Q: The target is a bacterial homocitrate synthase, possibly just one domain: MMLENKKVEILDTTLREGEQTPGVSFSINQKIKIAKLLDDTGVDFIELGHPIVSPDVYASIDQINQMELRSKKIVHSRLLKKDIQNVLELDVPWIGLFIGTSNLCLKNKYQINKPELLDLIERKIKYCKDKGLNVRFTAEDSSRTSIKFLMEIANLAQQAGADRFSFADTVGILTPKKTKELITQIKKELSIPIHIHCHNDFGLATANALAAIESGAQCIDTTVNGLGERCGLPPLAEIATIMTVLKNIKNNNWNLRFLKKISDYIDEITDVKNNNLRPITGDHAFTHKAGLHVKSILKNPRSYEPVSPKVFNRKRKVIVDKYSGKQNLEYQLDRLGIKLSKSKINDLLLSIKSKPSITNWTDEKIISTIKNID

The starting design is a 67-residue minibinder: MFDPDNPGDTPRLRRARRAAIEQYYAYSPRMSRPKARQRLFEMFEEILDSPELLEAWARRHLGDDDD

The predicted pose of the binder on its target:
């Protein structure tokens, strides 16, 4: 099947799952700005928060719900009347109902049996639909729920009126192969869109999300910079780029040029800093060091760039250190507007190579070294 | 109307109580609907009536503080 004609959606949950990151607590004004930046990026849903958790969360949901956004607004909710009432009071159009469905959850968390769980799911979905809400139902801990029971839950949720069904790998234990197997089976029970919520405990969240899309899922839960519980979720920038660039999926409204901007904002306002090596948004994503690579890139950037930095409103960088050739220096000098004779360029290169412990020659070090050559 | 003083508060709880009340008065006028405003009041009422909830609120909004 040609994936490029497939509609793929993103539900970004930075404001809910992302705020569950240790040390992360966004102010109401920061949440408003995050919501605006997500909407500018063109994500299909924004999960605003879990309104019962704290008054600042409740207040922020109210404020964001008043904004005119193209993204659909959804809030997280337990299968409890109290939670659902908060959503109704806030007048948010989508409710994300969730409950754990594994035997571990039934015994340890809720102390109910399978028939009681099914009855609760059915009644609460119907209640929300009767109140005029759009409903996403999430089976928390889907990856540890028997597939037969999960297929029964999925069918029941749809029959009760759920608009979306979300499969959650809550403890991040799936592989891409297992994800394809499970999503293929759940798809047999459903005509409504399948959402996928992947945790990154073994570094496979993004690959599992791709596998789910290839097997019939339609929407992926993301966070900016991969924020979330423990090791987080698939990063928004990586998912949007994989779908658009690698899978050539164009049936979306995503604007990739805003991905770095929102990533930098999250990095600025949290103590959870983005990794330099992170794909797409990391400082090194379009950074080149080896002289032979730089020489090749100057002829054709596709030599060592799988996607142009311009797609993300970024610029390539060139590092100067002991691995540099003249072309690294010429690139930097041109960028700085400094003209040197070939002899002085050679002297500068020799000076750099004579100090191999300096691993990143900044503009200031280069300029200062030029002055000292005379 | 919330009372900023509570006999028996530690110095940290005293700071937390005053900050929580300030947060309520900052957010309350911004609420879009009377029912939402009333719910916000009830949430702060519960927090201010419980030292455990007030300490949790303080960790979320004031960070870790060892004094």
């Amino acid at each position: 099947m040609m994936l490029e004609n497939k509609k793929v959606e993103i539900l970004d949950t930075t404001l809910r799952e992302g705020e569950q990151t240790p040390g992360v607590s966004f102010s109401i004004n920061q949440k408003i700005k995050i919501a605006k930046l997500l909407d500018d990026t063109g994500v299909d849903f924004i999960e605003l928060g879990h309104p019962i958790v704290s008054p600042d969360v409740y207040a922020s949901i109210d404020q964001i719900n008043q904004m005119e956004l193209r993204s659909k607004k959804i809030v997280h909710s337990r299968l409890l009347k109290k939670d659902i009432q908060n959503v109704l009071e806030l007048d948010v159009p989508w409710i994300g109902l969730f409950i754990g469905t594994s035997n571990l959850c039934l015994k340890n968390k809720y102390q109910i049996n399978k028939p009681e769980l099914l009855d609760l799911i059915e009644r609460k979905i119907k209640y929300c639909k009767d109140k005029g809400l759009n409903v996403r139902f999430t089976a928390e801990d889907s990856s540890r729920t028997s597939i037969k029971f999960l297929m029964e839950i999925a069918n029941l949720a749809q029959q009760a009126g759920a608009d979306r069904f979300s499969f959650a790998d809550t403890v991040g234990i799936l592989t891409p192969k297992k994800t394809k197997e499970l999503i293929t089976q759940i798809k047999k029970e459903l005509s409504i869109p399948i959402h996928i919520h992947c945790h990154n405990d073994f570094g496979l969240a993004t690959a599992n999300a791709l596998a789910a899309i290839e097997s019939g899922a339609q929407c992926i839960d993301t966070t900016v910079n991969g924020l979330g519980e423990r090791c987080g979720l698939p990063p928004l920038a990586e998912i949007a780029t994989i779908m658009t660039v690698l899978k050539n999926i164009k049936n979306n409204n995503w604007n990739l040029r805003f991905l770095k901007k929102i990533s930098d904002y999250i990095d600025e306002i949290t103590d959870v800093k983005n990794n330099n090596l992170r794909p797409i948004t990391g400082d090194h994503a379009f950074t080149h060091k080896a002289g032979l690579h730089v020489k090749s890139i100057l002829k054709n950037p596709r030599s060592y760039e799988p996607v142009s930095p311009k797609v993300f409103n970024r610029k390539r960088k060139v590092i100067v250190d002991k691995y540099s050739g003249k072309q690294n220096l010429e690139y930097q000098l041109d960028r700085l507007g400094i003209k040197l004779s070939k002899s002085k360029i050679n002297d500068l290169l020799l000076s750099i190579k004579s100090k191999p412990s300096i691993t990143n020659w900044t503009d200031e070090k280069i300029i200062s070294t030029i002055k000292n050559i005379d | 109307m919330f009372d900023p003083d509570n006999p028996g508060d530690t110095p940290r709880l005293r700071r937390a109580r005053r900050a929580a009340i300030e947060q309520y008065y900052a957010y309350s006028p911004r609420m879009s609907r009377p029912k939402a405003r009333q719910r916000l009041f009830e949430m702060f009422e519960e927090i201010l009536d419980s030292p455990e909830l007030l300490e949790a609120w303080a960790r979320r909004h004031l960070g870790d503080d060892d004094d």

How does it sit?

A: All structures and binding outcomes here are computed predictions, not measurements. The binder's second helix gathers L40, M43, F44 and I47 around target P55. Binder Y27 and M31 cover neighboring surface, while polar side chains reach target D56, D62, E89 and D91.

Q: Take L to H at position 40, where leucine rests on target P55. Would this variant bind more weakly than the start, or more strongly?

A: Far more weakly, the prediction says, and no reliable binding arrangement emerges. Polar histidine probably suits the proline's nonpolar ring poorly.

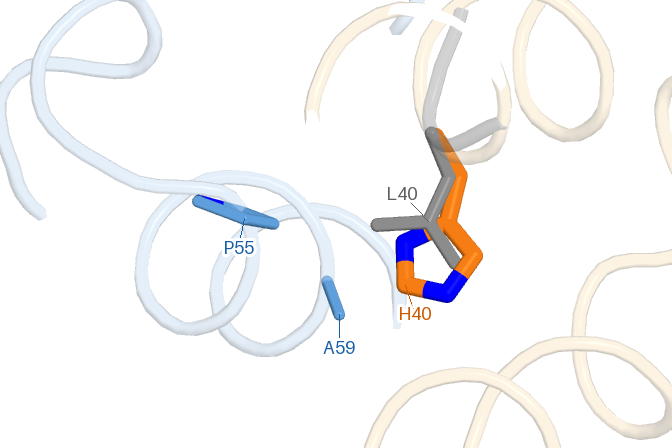
L to H at position 40 is overlaid on the earlier pose, with the old side chain gray, the new one orange, and target P55 and A59 blue. Only one of the repeated predictions is pictured each time, with dashes for its possible hydrogen bonds; the text follows the consensus of the predictions, so the two can differ.

Q: Binder R33, in a loop, forms a salt bridge with target D91. Does R to P at position 33 make binding tighter or looser?

A: Looser, as modelled. Proline only grazes the target, and binder S32 loses a hydrogen bond to target D62. Both lost links may contribute.

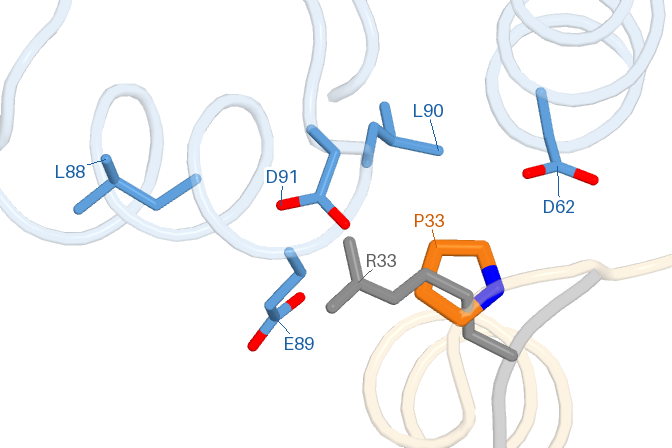
R to P at position 33 is shown with target D62, E89, L90 and D91.

Q: Where does A to R at position 36 land? That second-helix alanine touches target Y58.

A: Above the start in predicted binding, so it becomes the current lead. Arginine forms salt bridges with target D62 and D91, hydrogen-bonds to the backbone of E89 and L90, and lies against L90. Its length and charge seem to suit this acidic patch.

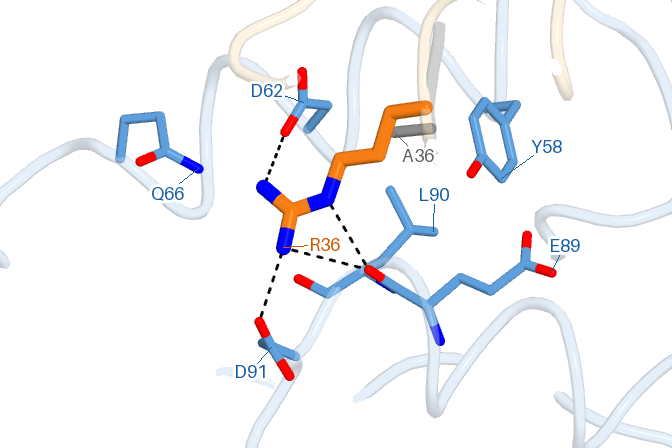
A to R at position 36 is shown with target Y58, D62, E89, L90 and D91.

Q: Binder Q23, in the first helix, skims target D56, and binder K35, in the second, touches target E89. Would Q to H at position 23 plus K to E at position 35 loosen the hold?

A: No, the computed hold tightens, and both mutations join the current lead. Binder H23, Y27 and W57 gain hydrogen bonds to target D56, while binder R60 loses its salt bridge there. Binder E35 makes no lasting contact. The new bonds may explain the gain, but neither mutation can be credited alone.

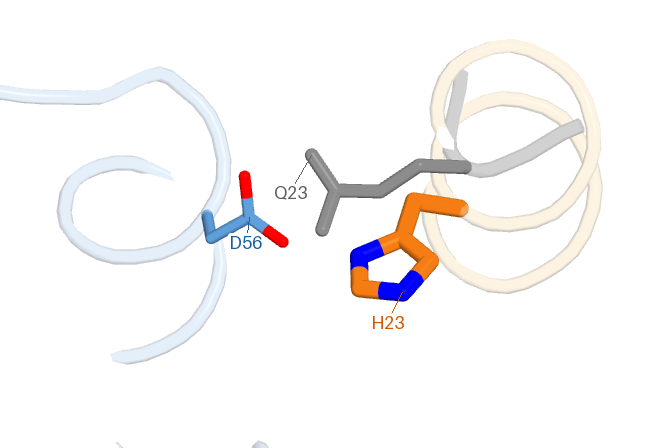
Q to H at position 23 is shown with target D56.

Q: Second-helix F44 lies against target P55. Is binding weaker or stronger with F to H at position 44?

A: Much weaker, by prediction, with no dependable placement on the target. Histidine keeps a ring, so the position probably needs phenylalanine's hydrophobic character too.

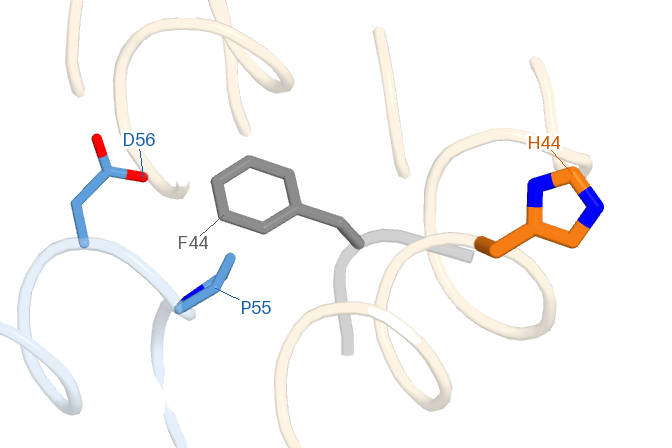
F to H at position 44 is overlaid on the earlier pose beside target P55 and D56.

Q: The binder's loop residue M31 covers target Y58, A59 and D62. Does M to N at position 31 give a tighter or looser grip?

A: A far looser one is expected, and the binder's placement becomes uncertain. Short, polar asparagine likely cannot cover the surface that methionine does.

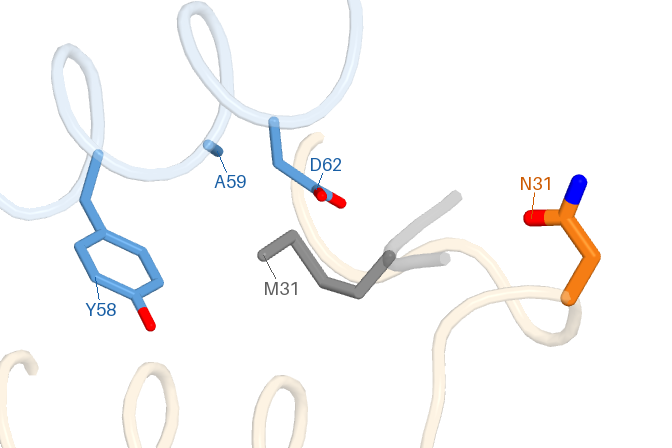
M to N at position 31 is overlaid on the earlier pose beside target Y58, A59 and D62.

Q: D64, in the binder's tail, has no stable target contact. Where does D to P at position 64 land relative to the current lead?

A: Above it in the predictions, so the mutation is carried forward. Proline makes no stable contact either, though binder R60 now touches target V53. The tail may stiffen, but the contacts offer no clear explanation.

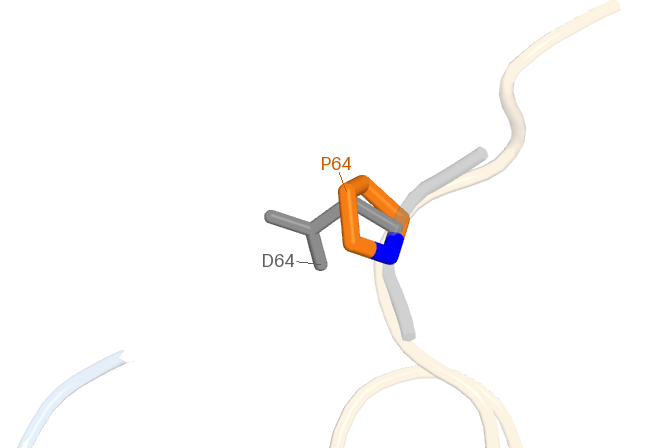
D to P at position 64 is shown with no target residue close enough to draw.

Q: The binder's loop residue S32 hydrogen-bonds to target D62 through both backbone and side chain, and touches target Q66. Would S to R at position 32 loosen the hold?

A: Yes, the modelled hold loosens greatly. Arginine merely brushes target Q66, both bonds vanish, and binder M31 loses contact with target A59. The loop probably needs a small residue here to sit close.

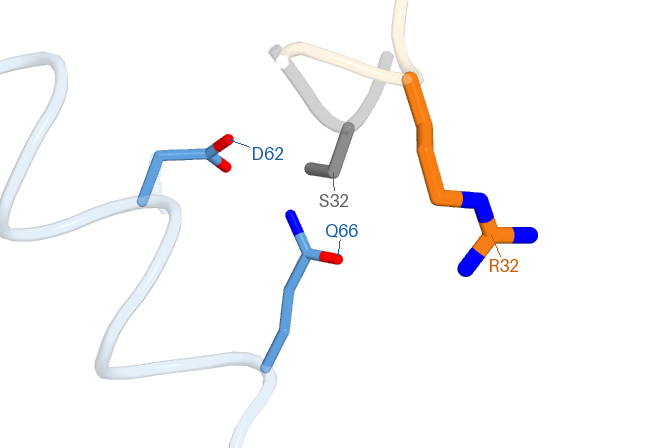
S to R at position 32 is shown with target D62 and Q66.

Q: And S to K at position 32, replacing that same partner of target D62: weaker than the current lead, or stronger?

A: Predicted to be weaker. Lysine likewise loses both bonds, and binder M31 again leaves target A59, suggesting the same poor fit. The contacts don't explain why arginine costs more.

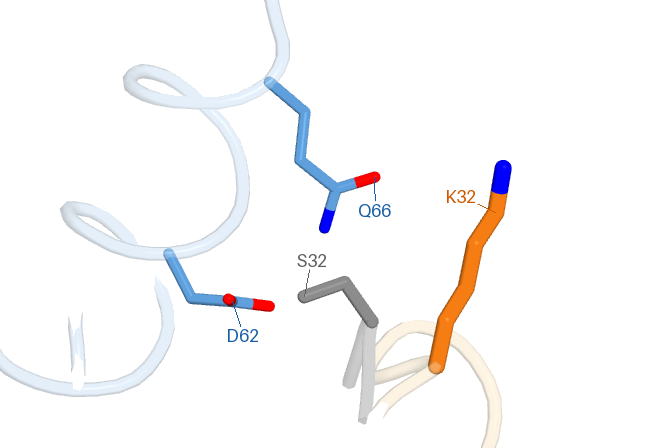
S to K at position 32 is shown with target D62 and Q66.

Q: In the current lead, first-helix R30 touches target I28, hydrogen-bonds to N29 and makes a backbone hydrogen bond to Q63. Is binding tighter or looser with R to E at position 30?

A: Looser, as computed. Glutamate only skims target D62 and Q63, and binder R60 leaves target V53. Shorter reach and a negative charge near target D62 are plausible causes.

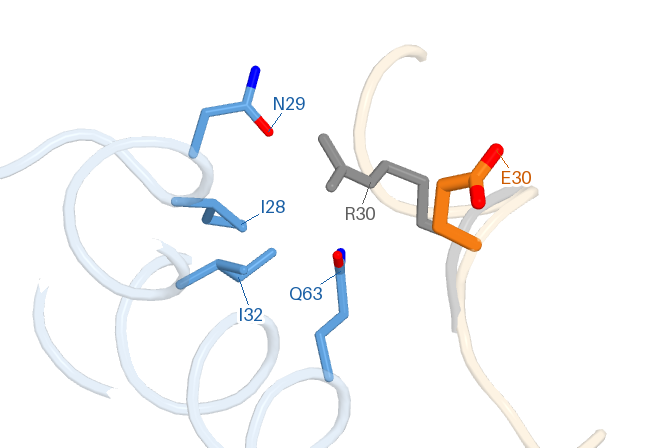
R to E at position 30 is shown with target I28, N29, I32 and Q63.

Q: Where does P to A at position 29 land? This first-helix proline has no persistent target contact.

A: Below the current lead in predicted binding. Alanine has none either, while binder M43 and H61 gain contact with target S54. That doesn't explain the decline; proline may help shape the nearby loop.

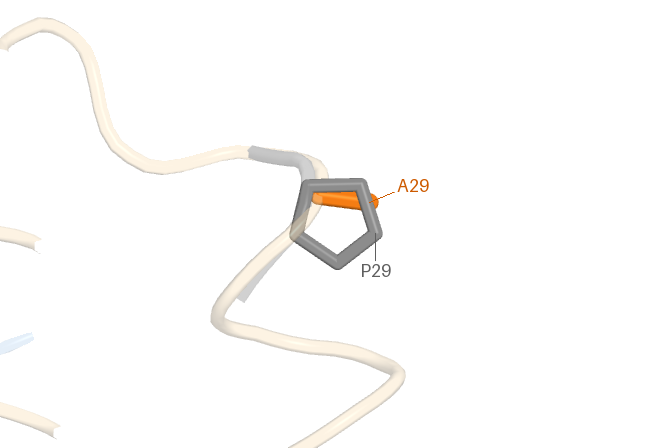
P to A at position 29 is shown with no target residue close enough to draw.

Q: Binder S32 bonds to target D62, and second-helix M43 rests on target P55 and Y58. Would S to Q at position 32 with M to L at position 43 loosen the hold?

A: Yes, a large loss is predicted. Glutamine keeps the backbone bond to target D62 but loses the side-chain one, while leucine retains methionine's partners. Losing serine again looks costly, though the two effects cannot be separated.

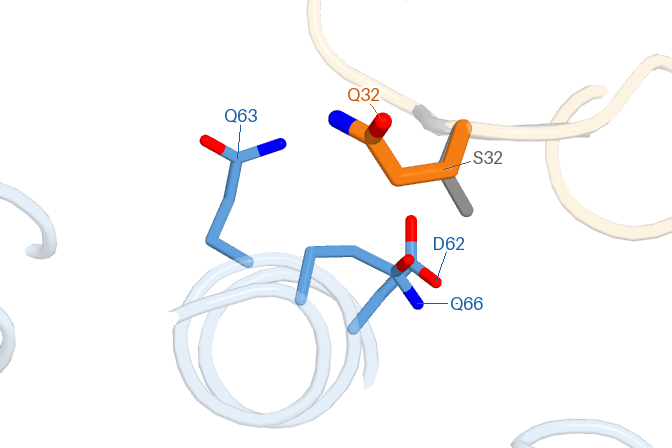
S to Q at position 32 is shown with target D62, Q63 and Q66.

Q: In the binder's second helix, P34 makes no regular contact and I47 touches target P55. Is the variant with P to S at position 34 and I to V at position 47 weaker or stronger?

A: Far weaker, by prediction, with no trustworthy bound arrangement. Valine may fall short of target P55, or serine may make the helix's start too flexible. Either or both could be responsible.

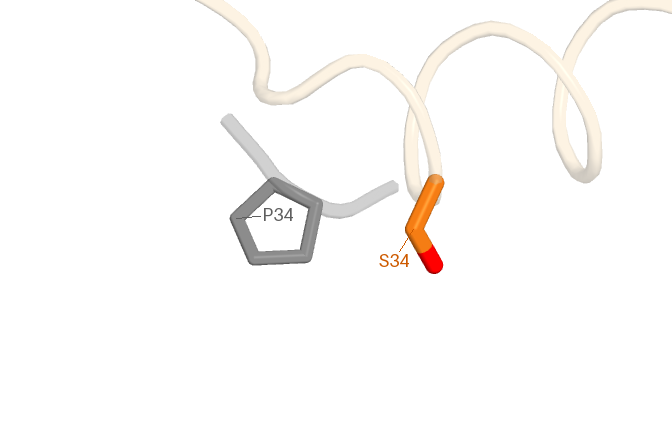
P to S at position 34 is overlaid on the earlier pose, with no target residue close enough to draw.

Q: Which design comes out best overall?

A: The one combining Q to H at position 23, K to E at position 35, A to R at position 36 and D to P at position 64. It is predicted to bind far better than the start, with a confidently modelled interface.

Its sequence is: MFDPDNPGDTPRLRRARRAAIEHYYAYSPRMSRPERRQRLFEMFEEILDSPELLEAWARRHLGPDDD

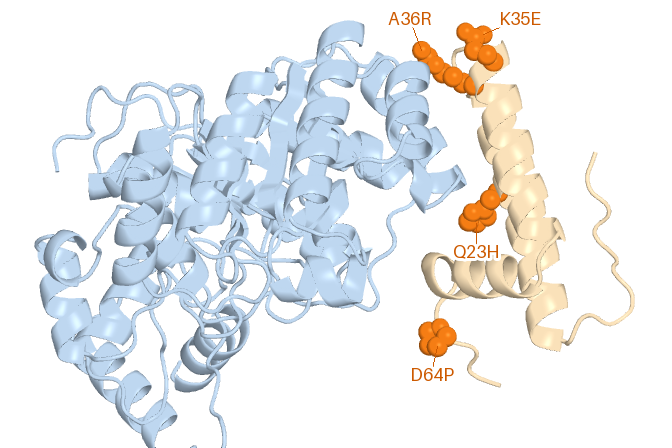
The final complex shows the target in pale blue and the binder in pale orange, with side chains that differ from the start as orange spheres.

Q: What does this target want from a binder?

A: The predictions favor hydrophobic cover over target P55, Y58 and A59, supplied by binder M31, L40, M43, F44 and I47. Around it, they favor hydrogen-bond partners for target D56, namely binder H23, Y27 and W57, and binder arginines at position 30, reaching target N29, and position 36, reaching target D62. Binder position 32 does best with serine's small hydroxyl side chain. Prolines at binder positions 29 and 64 are favored without steady contact.

They argue against polar replacements in the hydrophobic patch, long side chains at binder position 32, glutamate at 30 and proline at 33. Positive charge near the target's acidic residues appears to help only where the side chain fits.